Client: How can a small protein grip a surface where greasy patches lie among charges of both signs? My target is RecQ mediated genome instability 2 from Polypteridae: MNVVNESFALSSGGACQKPPVKVLSCQLRESSPSSGQGSSHVCFIRRWGGGRSDQLGLNMVWMQGTVLDVTDEQDTTVRLQDETGTFAVIGARNVPKGRPCLFKGNYVMVIGSIQSCSPEPVLRAIKITGLSENPMHRRLWQLEVEDLQEILP

The starting minibinder is: MSLIDEAIEILKKHDGFLSEEAIEELRKRLEKSKLPPEEALFSFVKDYIDYGIDDDDADDDEIEELYEKLEEKFLKNQ

Co-folded model of the target and the binder:
């Protein structure tokens, strides 16, 4: 594998990247930080469900939760709750399509990069989508997390 | 034609959201999923729509139409 091939793959018009990993807040809170500065992963988690013993390396994650509060008009910070705890999202000002979704009580999806994992996970927002119109999103979330983490390499 | 094959055909009509490699990765995830088929498809469609869409310049109507087509095909067939 040459550096040129990696650069070309990254510059293609379509996404060659895999979708982000679906995780629960407790998994980040209990994660192991990645050793070494050259790692492509920020942290490692135990897979949800307990079917596999190998850890899963994370960088970009998909989380879902109910908005608890929205603070700081200059750098919007949002606290969210999933079934295993709370997490925070920063940088929502850079996601203008998602900002109307950020009100107390709304169920949302956040794709973001991990900024810190404990004592409360913090993500920098990449994408935010409202999910309240279809209650299946909430009902299936833990199953989706478990199913995906079981099948990932 | 399987449900997975039908979902892939629908996604190909919306060419430009994800690369063929990414669509193939999602197809492999759907094949390996242990969820009931309708729930696995829900997760698959959600991943394609929510991951593959640019924040500002995605055609929201086209994306909603794609989701409705897949939902009608696989979620409303109860």

Consultant: It has to cover the greasy parts without stranding charges. All structures and binding effects here are computed, not measured.

Client: Binder R29 lies against target P19, L148 and I151, and binder D55 against target K97. Would R29E+D55E be expected to raise or lower binding?

Consultant: Lower it, most likely. No reliable pose emerges, so contacts cannot explain why. The start remains the baseline.

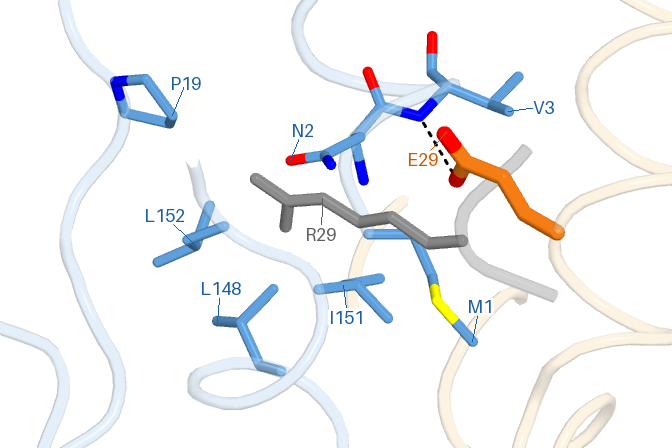
R29E near target P19, L148 and I151, with the old side chain gray, the new one orange and target residues blue. Only one of the repeated predictions is pictured each time, with dashes for its possible hydrogen bonds; only those that persist from model to model count as bonds in the text.

Client: Binder D50 touches target W62 and M109, with a backbone hydrogen bond to K127; binder G52 has no lasting partner. Is D50E+G52E predicted to be stronger, weaker or unchanged?

Consultant: Stronger, by prediction, and it becomes the baseline. In a shifted pose, E50 adds a salt bridge to target K127 and a hydrogen bond to T129, plausibly through its longer reach. E52 finds no partner but may contribute.

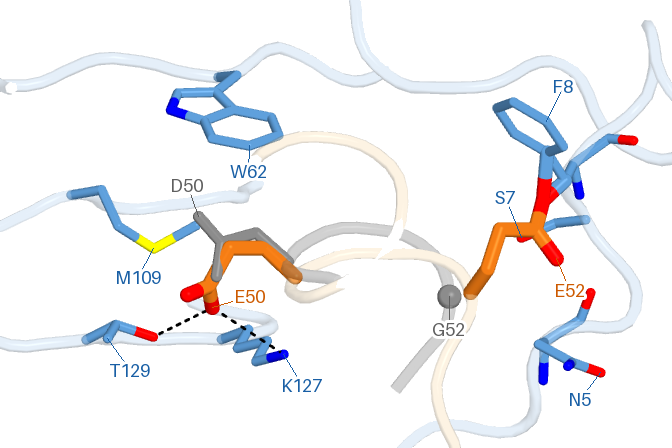
D50E+G52E with target W62, M109, K127 and T129.

Client: Binder S43 hydrogen-bonds to target K22 and E144. Binder K46 lies on target W62, hydrogen-bonds to Q64 and H137, and pairs with E144; binder Y67 touches H137. What's the outcome of S43G+K46D+Y67G?

Consultant: A predicted reduction. G43 has only a backbone bond to target K22, D46 keeps only W62, and G67 detaches. Acid near target E144 may hurt, as may glycines loosening helices.

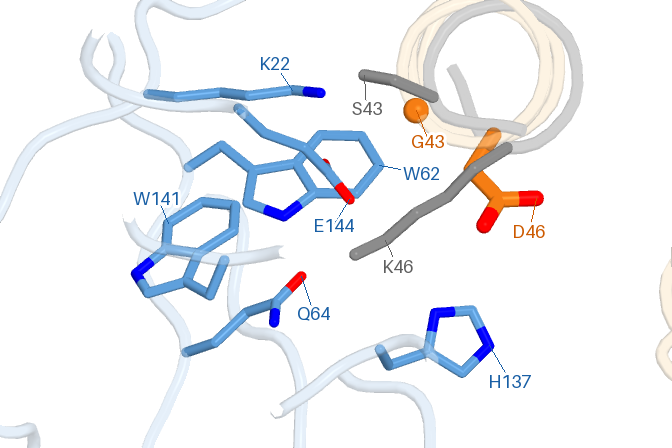
K46D+S43G with target K22, W62, Q64, H137 and E144.

Client: Binder E25 grazes target S11, binder F42 covers target M136, H137 and L140, and binder Y51 meets target F8, P19 and P20. Is E25K+F42W+Y51W predicted to raise or lower binding?

Consultant: Raise it, most likely, so all three join the baseline. W42 adds a hydrogen bond to target E144, W51 trades target F8 for M60 and I111, and K25 is free. The larger rings probably fit better, though no edit is isolated.

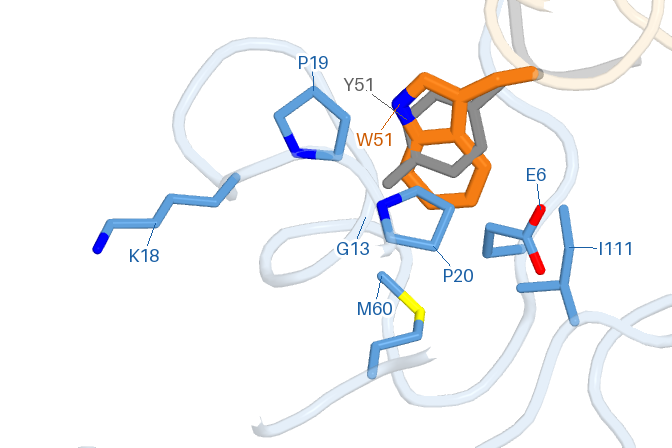
Y51W with target P19, P20, M60 and I111.

Client: Binder K46 has its polar network, and binder D55 now bonds to target K97 and K127. Where do the predictions put K46F+D55T: stronger, weaker or unchanged?

Consultant: Weaker, as modelled. F46 touches target W62, L131 and H137, while T55 only brushes K97. Greasy contact apparently cannot repay two lost salt bridges.

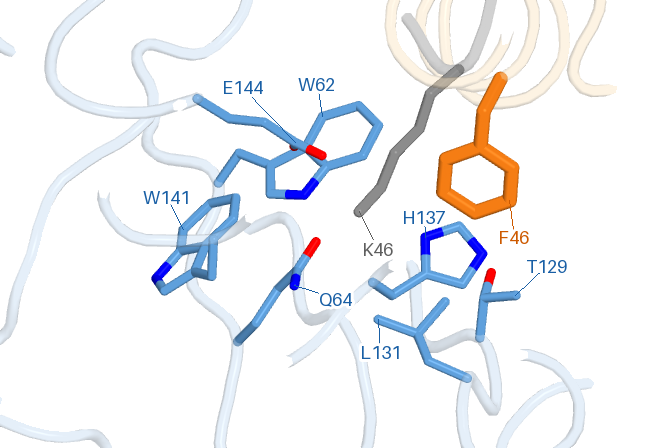
K46F with target W62, L131, H137 and E144.

Client: Binder E64 sits near the like-charged target E133, and binder E68 skims target N134. What comes of E64D+E68K?

Consultant: A predicted improvement, and our new baseline. D64 still neighbours target E133 but pairs with R99, which binder D60 and D61 also engage. K68 still only skims. The acidic cluster around that arginine may explain the gain.

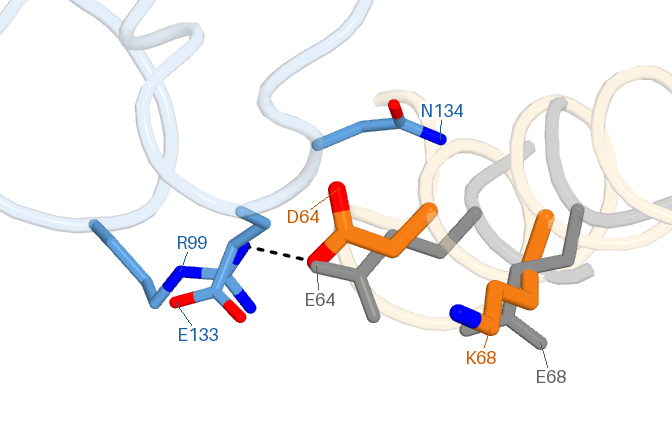
E64D+E68K with target R99, E133 and N134.

Client: Binder D47 pairs with target K22, close to E144, and binder E50 holds target K127 and T129. Would D47L+E50R be expected to raise or lower binding?

Consultant: Lower it sharply, most likely. L47 gains greasy contacts, including target F8 and W62, but both salt bridges go and the binder moves. R50 brings positive charge beside target K127, a plausible cost.

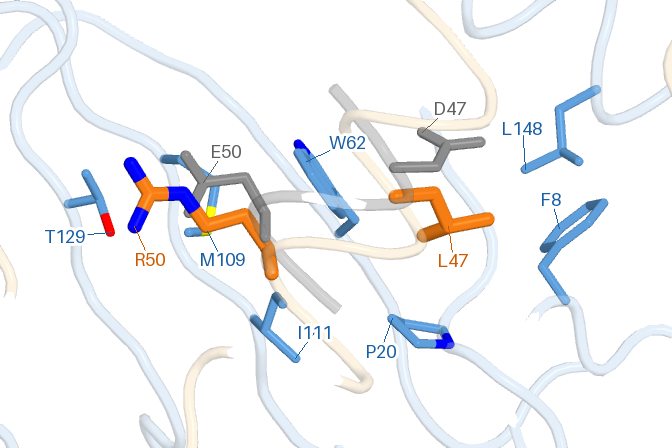
E50R+D47L with target F8, P20, W62, M109 and T129.

Client: Binder K28 makes no lasting contact. Which predicted bin for K28D: stronger, weaker or no change?

Consultant: No change is predicted, so the baseline stays. D28 is also unpartnered, and a salt bridge from binder R29 to target D147 vanishes without evident cost.

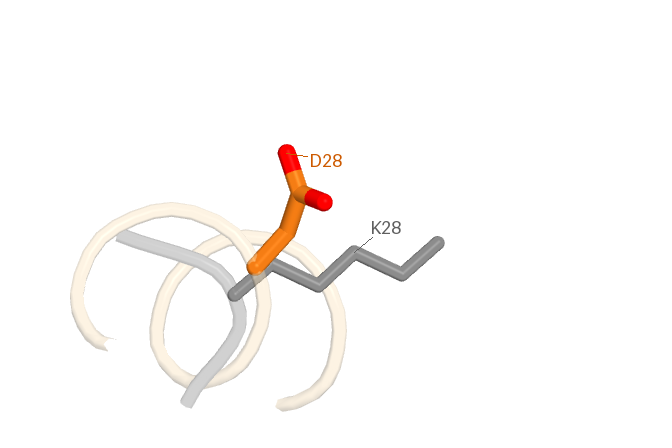
K28D, with no target residue close enough to draw.

Client: Binder E39 rests on target L140, and binder D47 pairs with target K22. What's the outcome of E39M+D47T?

Consultant: A predicted reduction. M39 moves to target L143 and T47 to W62. The shifted binder also loses bonds from its K34 to target D147 and its D60 to target R99, so the cost may be distributed.

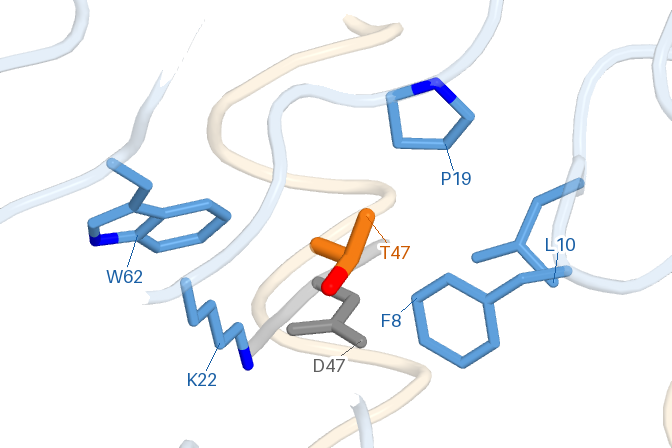
D47T with target K22 and W62.

Client: Binder K46 reaches target W62, Q64, H137 and E144. Is K46N alone predicted to raise or lower binding?

Consultant: Lower it, most likely. N46 merely brushes target W62 and H137. Lysine seems to supply both length and positive charge, which aspartate, phenylalanine and asparagine cannot match.

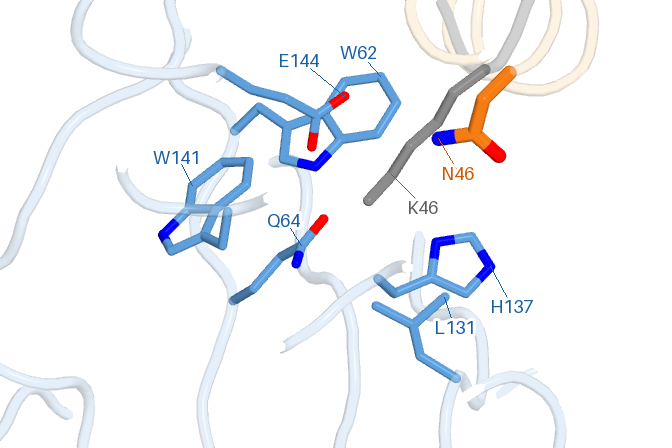
K46N with target W62, Q64, H137 and E144.

Client: Binder E50 bonds to target K127 and T129, and binder L75 touches target M136. Is E50F+L75I modelled as stronger, weaker or unchanged?

Consultant: Much weaker, by prediction. F50 reaches target H137 but forfeits both side-chain bonds, and I75 loses M136. As with arginine, bulk seems a poor substitute for the acid, though both came with another edit.

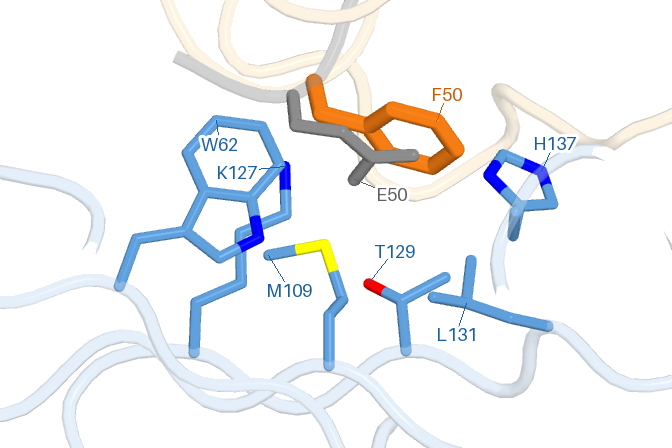
E50F with target W62, M109, K127, T129 and H137.

Client: Binder L35 lies against target L143 and D147, while binder S43 now only grazes target K22 and E144. What follows from L35N+S43K?

Consultant: A large predicted reduction. K43 pairs with target D147, but N35 detaches and binder R29 and K32 leave target I151. The new salt bridge may come at the expense of nonpolar packing.

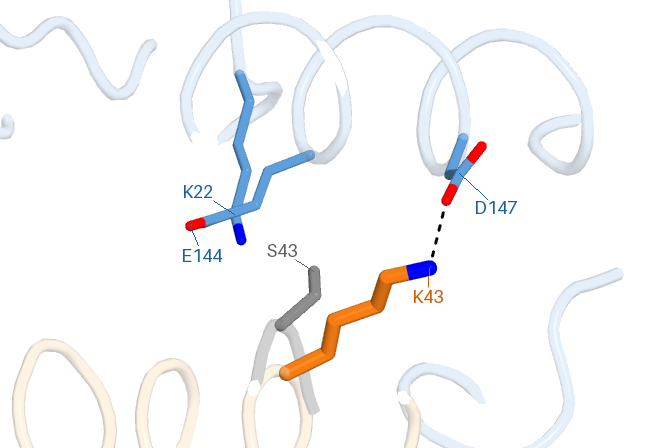
S43K with target K22, E144 and D147.

Client: Binder D61 pairs with target R99. Would D61G be expected to raise or lower binding?

Consultant: Lower it, most likely. G61 makes no contact, and binder D60 also releases target R99. Glycine removes the charge and may loosen the helix carrying the cluster.

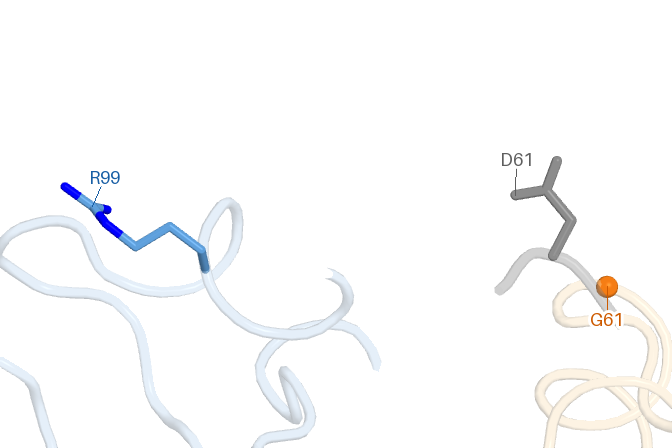
D61G with target R99.

Client: Binder S33 hydrogen-bonds to target D147. Sort S33R by prediction: stronger, weaker or no change?

Consultant: Far weaker, as computed. R33 forms a salt bridge with target D147, yet binder R29 and the K34 backbone lose their bonds to it. Arginine probably crowds a loop where serine fits.

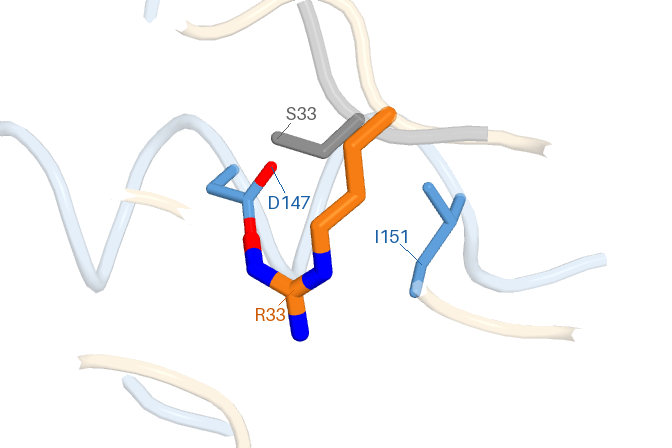
S33R with target D147 and I151.

Client: Binder A7, in the first helix, has no stable target contact. What's the outcome of A7L?

Consultant: A predicted improvement, which becomes the baseline. L7 has no target partner either, but the pose adjusts and binder F17 meets target A9. The effect looks indirect, perhaps through the binder's own packing.

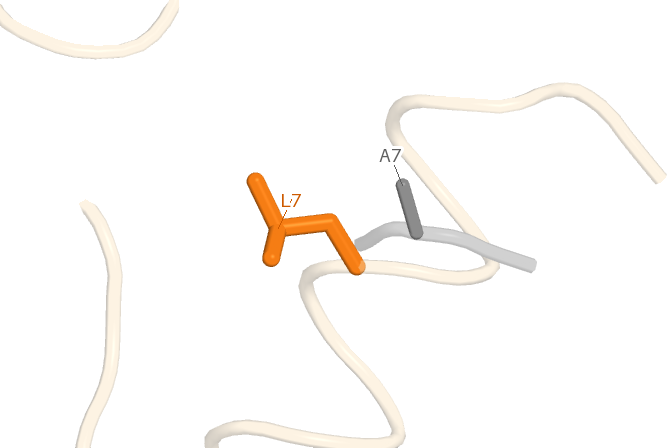
A7L, with no target residue within drawing range.

Client: Binder W42 covers target M136, H137 and L140 and bonds to E144; binder E62 holds target M1 and N2. Is W42K+E62L predicted to raise or lower binding?

Consultant: Lower it greatly, most likely. Neither new residue keeps a partner, and the binder repositions. Uncovering the greasy patch is a likely cost, though not separable from losing the target's N-terminus.

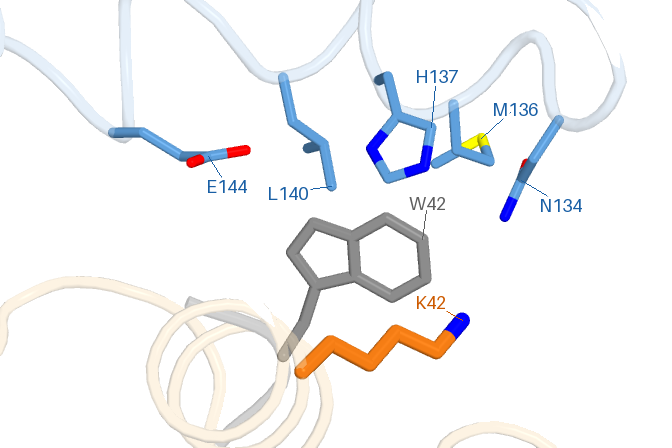
W42K with target M136, H137, L140 and E144.

Client: Binder K28 is unpartnered, and binder D47 pairs with target K22. Is K28D+D47A expected to be stronger, weaker or unchanged?

Consultant: About unchanged, by prediction, so the baseline stands. D28 stays free and A47 touches target W62. The K22 salt bridge therefore looks dispensable; earlier losses involving binder position 47 may reflect the accompanying edits or the particular replacements.

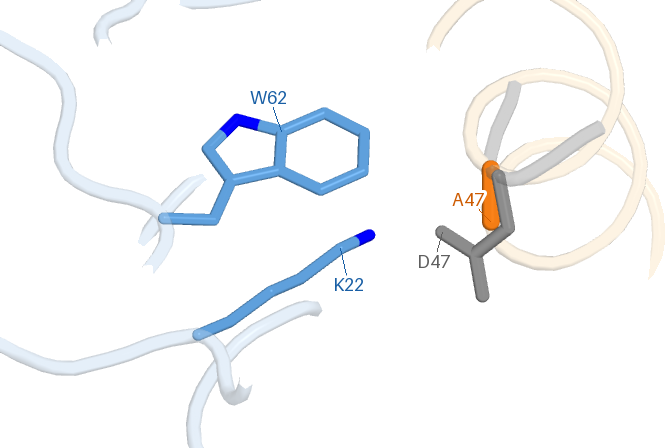
D47A with target K22 and W62.

Client: Binder L11 and L18 both touch target F8. What results from L11Y+L18E?

Consultant: A large predicted reduction. Both positions lose contact, and binder F17 leaves target A9. A bulkier ring and a charge probably disrupt the greasy seat for target F8.

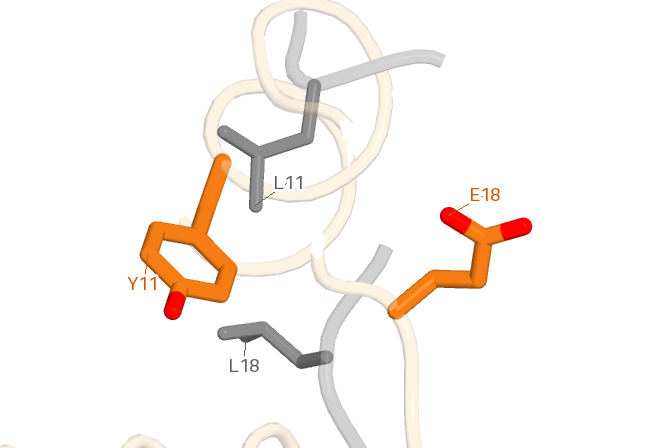
L11Y+L18E, with the old binder laid onto the new pose and no target residue near enough to draw.

Client: Which design is best overall?

Consultant: The one carrying A7L+E25K+F42W+D50E+Y51W+G52E+E64D+E68K, predicted to bind far better than the start, with a confidently modelled interface: MSLIDELIEILKKHDGFLSEEAIEKLRKRLEKSKLPPEEALWSFVKDYIEWEIDDDDADDDEIDELYKKLEEKFLKNQ

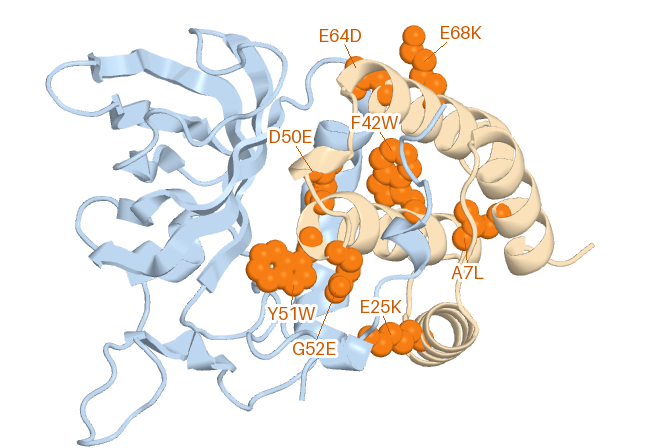
The final complex, with the target pale blue, the binder pale orange and side chains that differ from the start as orange spheres.

Client: So what does this target want?

Consultant: The predictions favor large aromatics on its greasy patches: binder W42 over target M136, H137 and L140, and binder W51 against target P19, P20, M60 and I111. They favor binder leucines at 11 and 18 for target F8, at 35 for target L143, and at 7 for indirect support.

They also favor well-placed charges: binder K46 for target E144, binder E50 for target K127 and T129, and binder acids at 60, 61 and 64 around target R99. Binder position 33 should stay small and polar beside target D147, while 28 and 47 show some tolerance. Much of this rests on combined edits; the evidence for binder 7, 33, 46 and 61 is more direct.

Avoid replacing the key charges with greasy or opposite ones, putting polar residues at the greasy anchors, or forcing in a salt bridge that displaces its neighbours' bonds.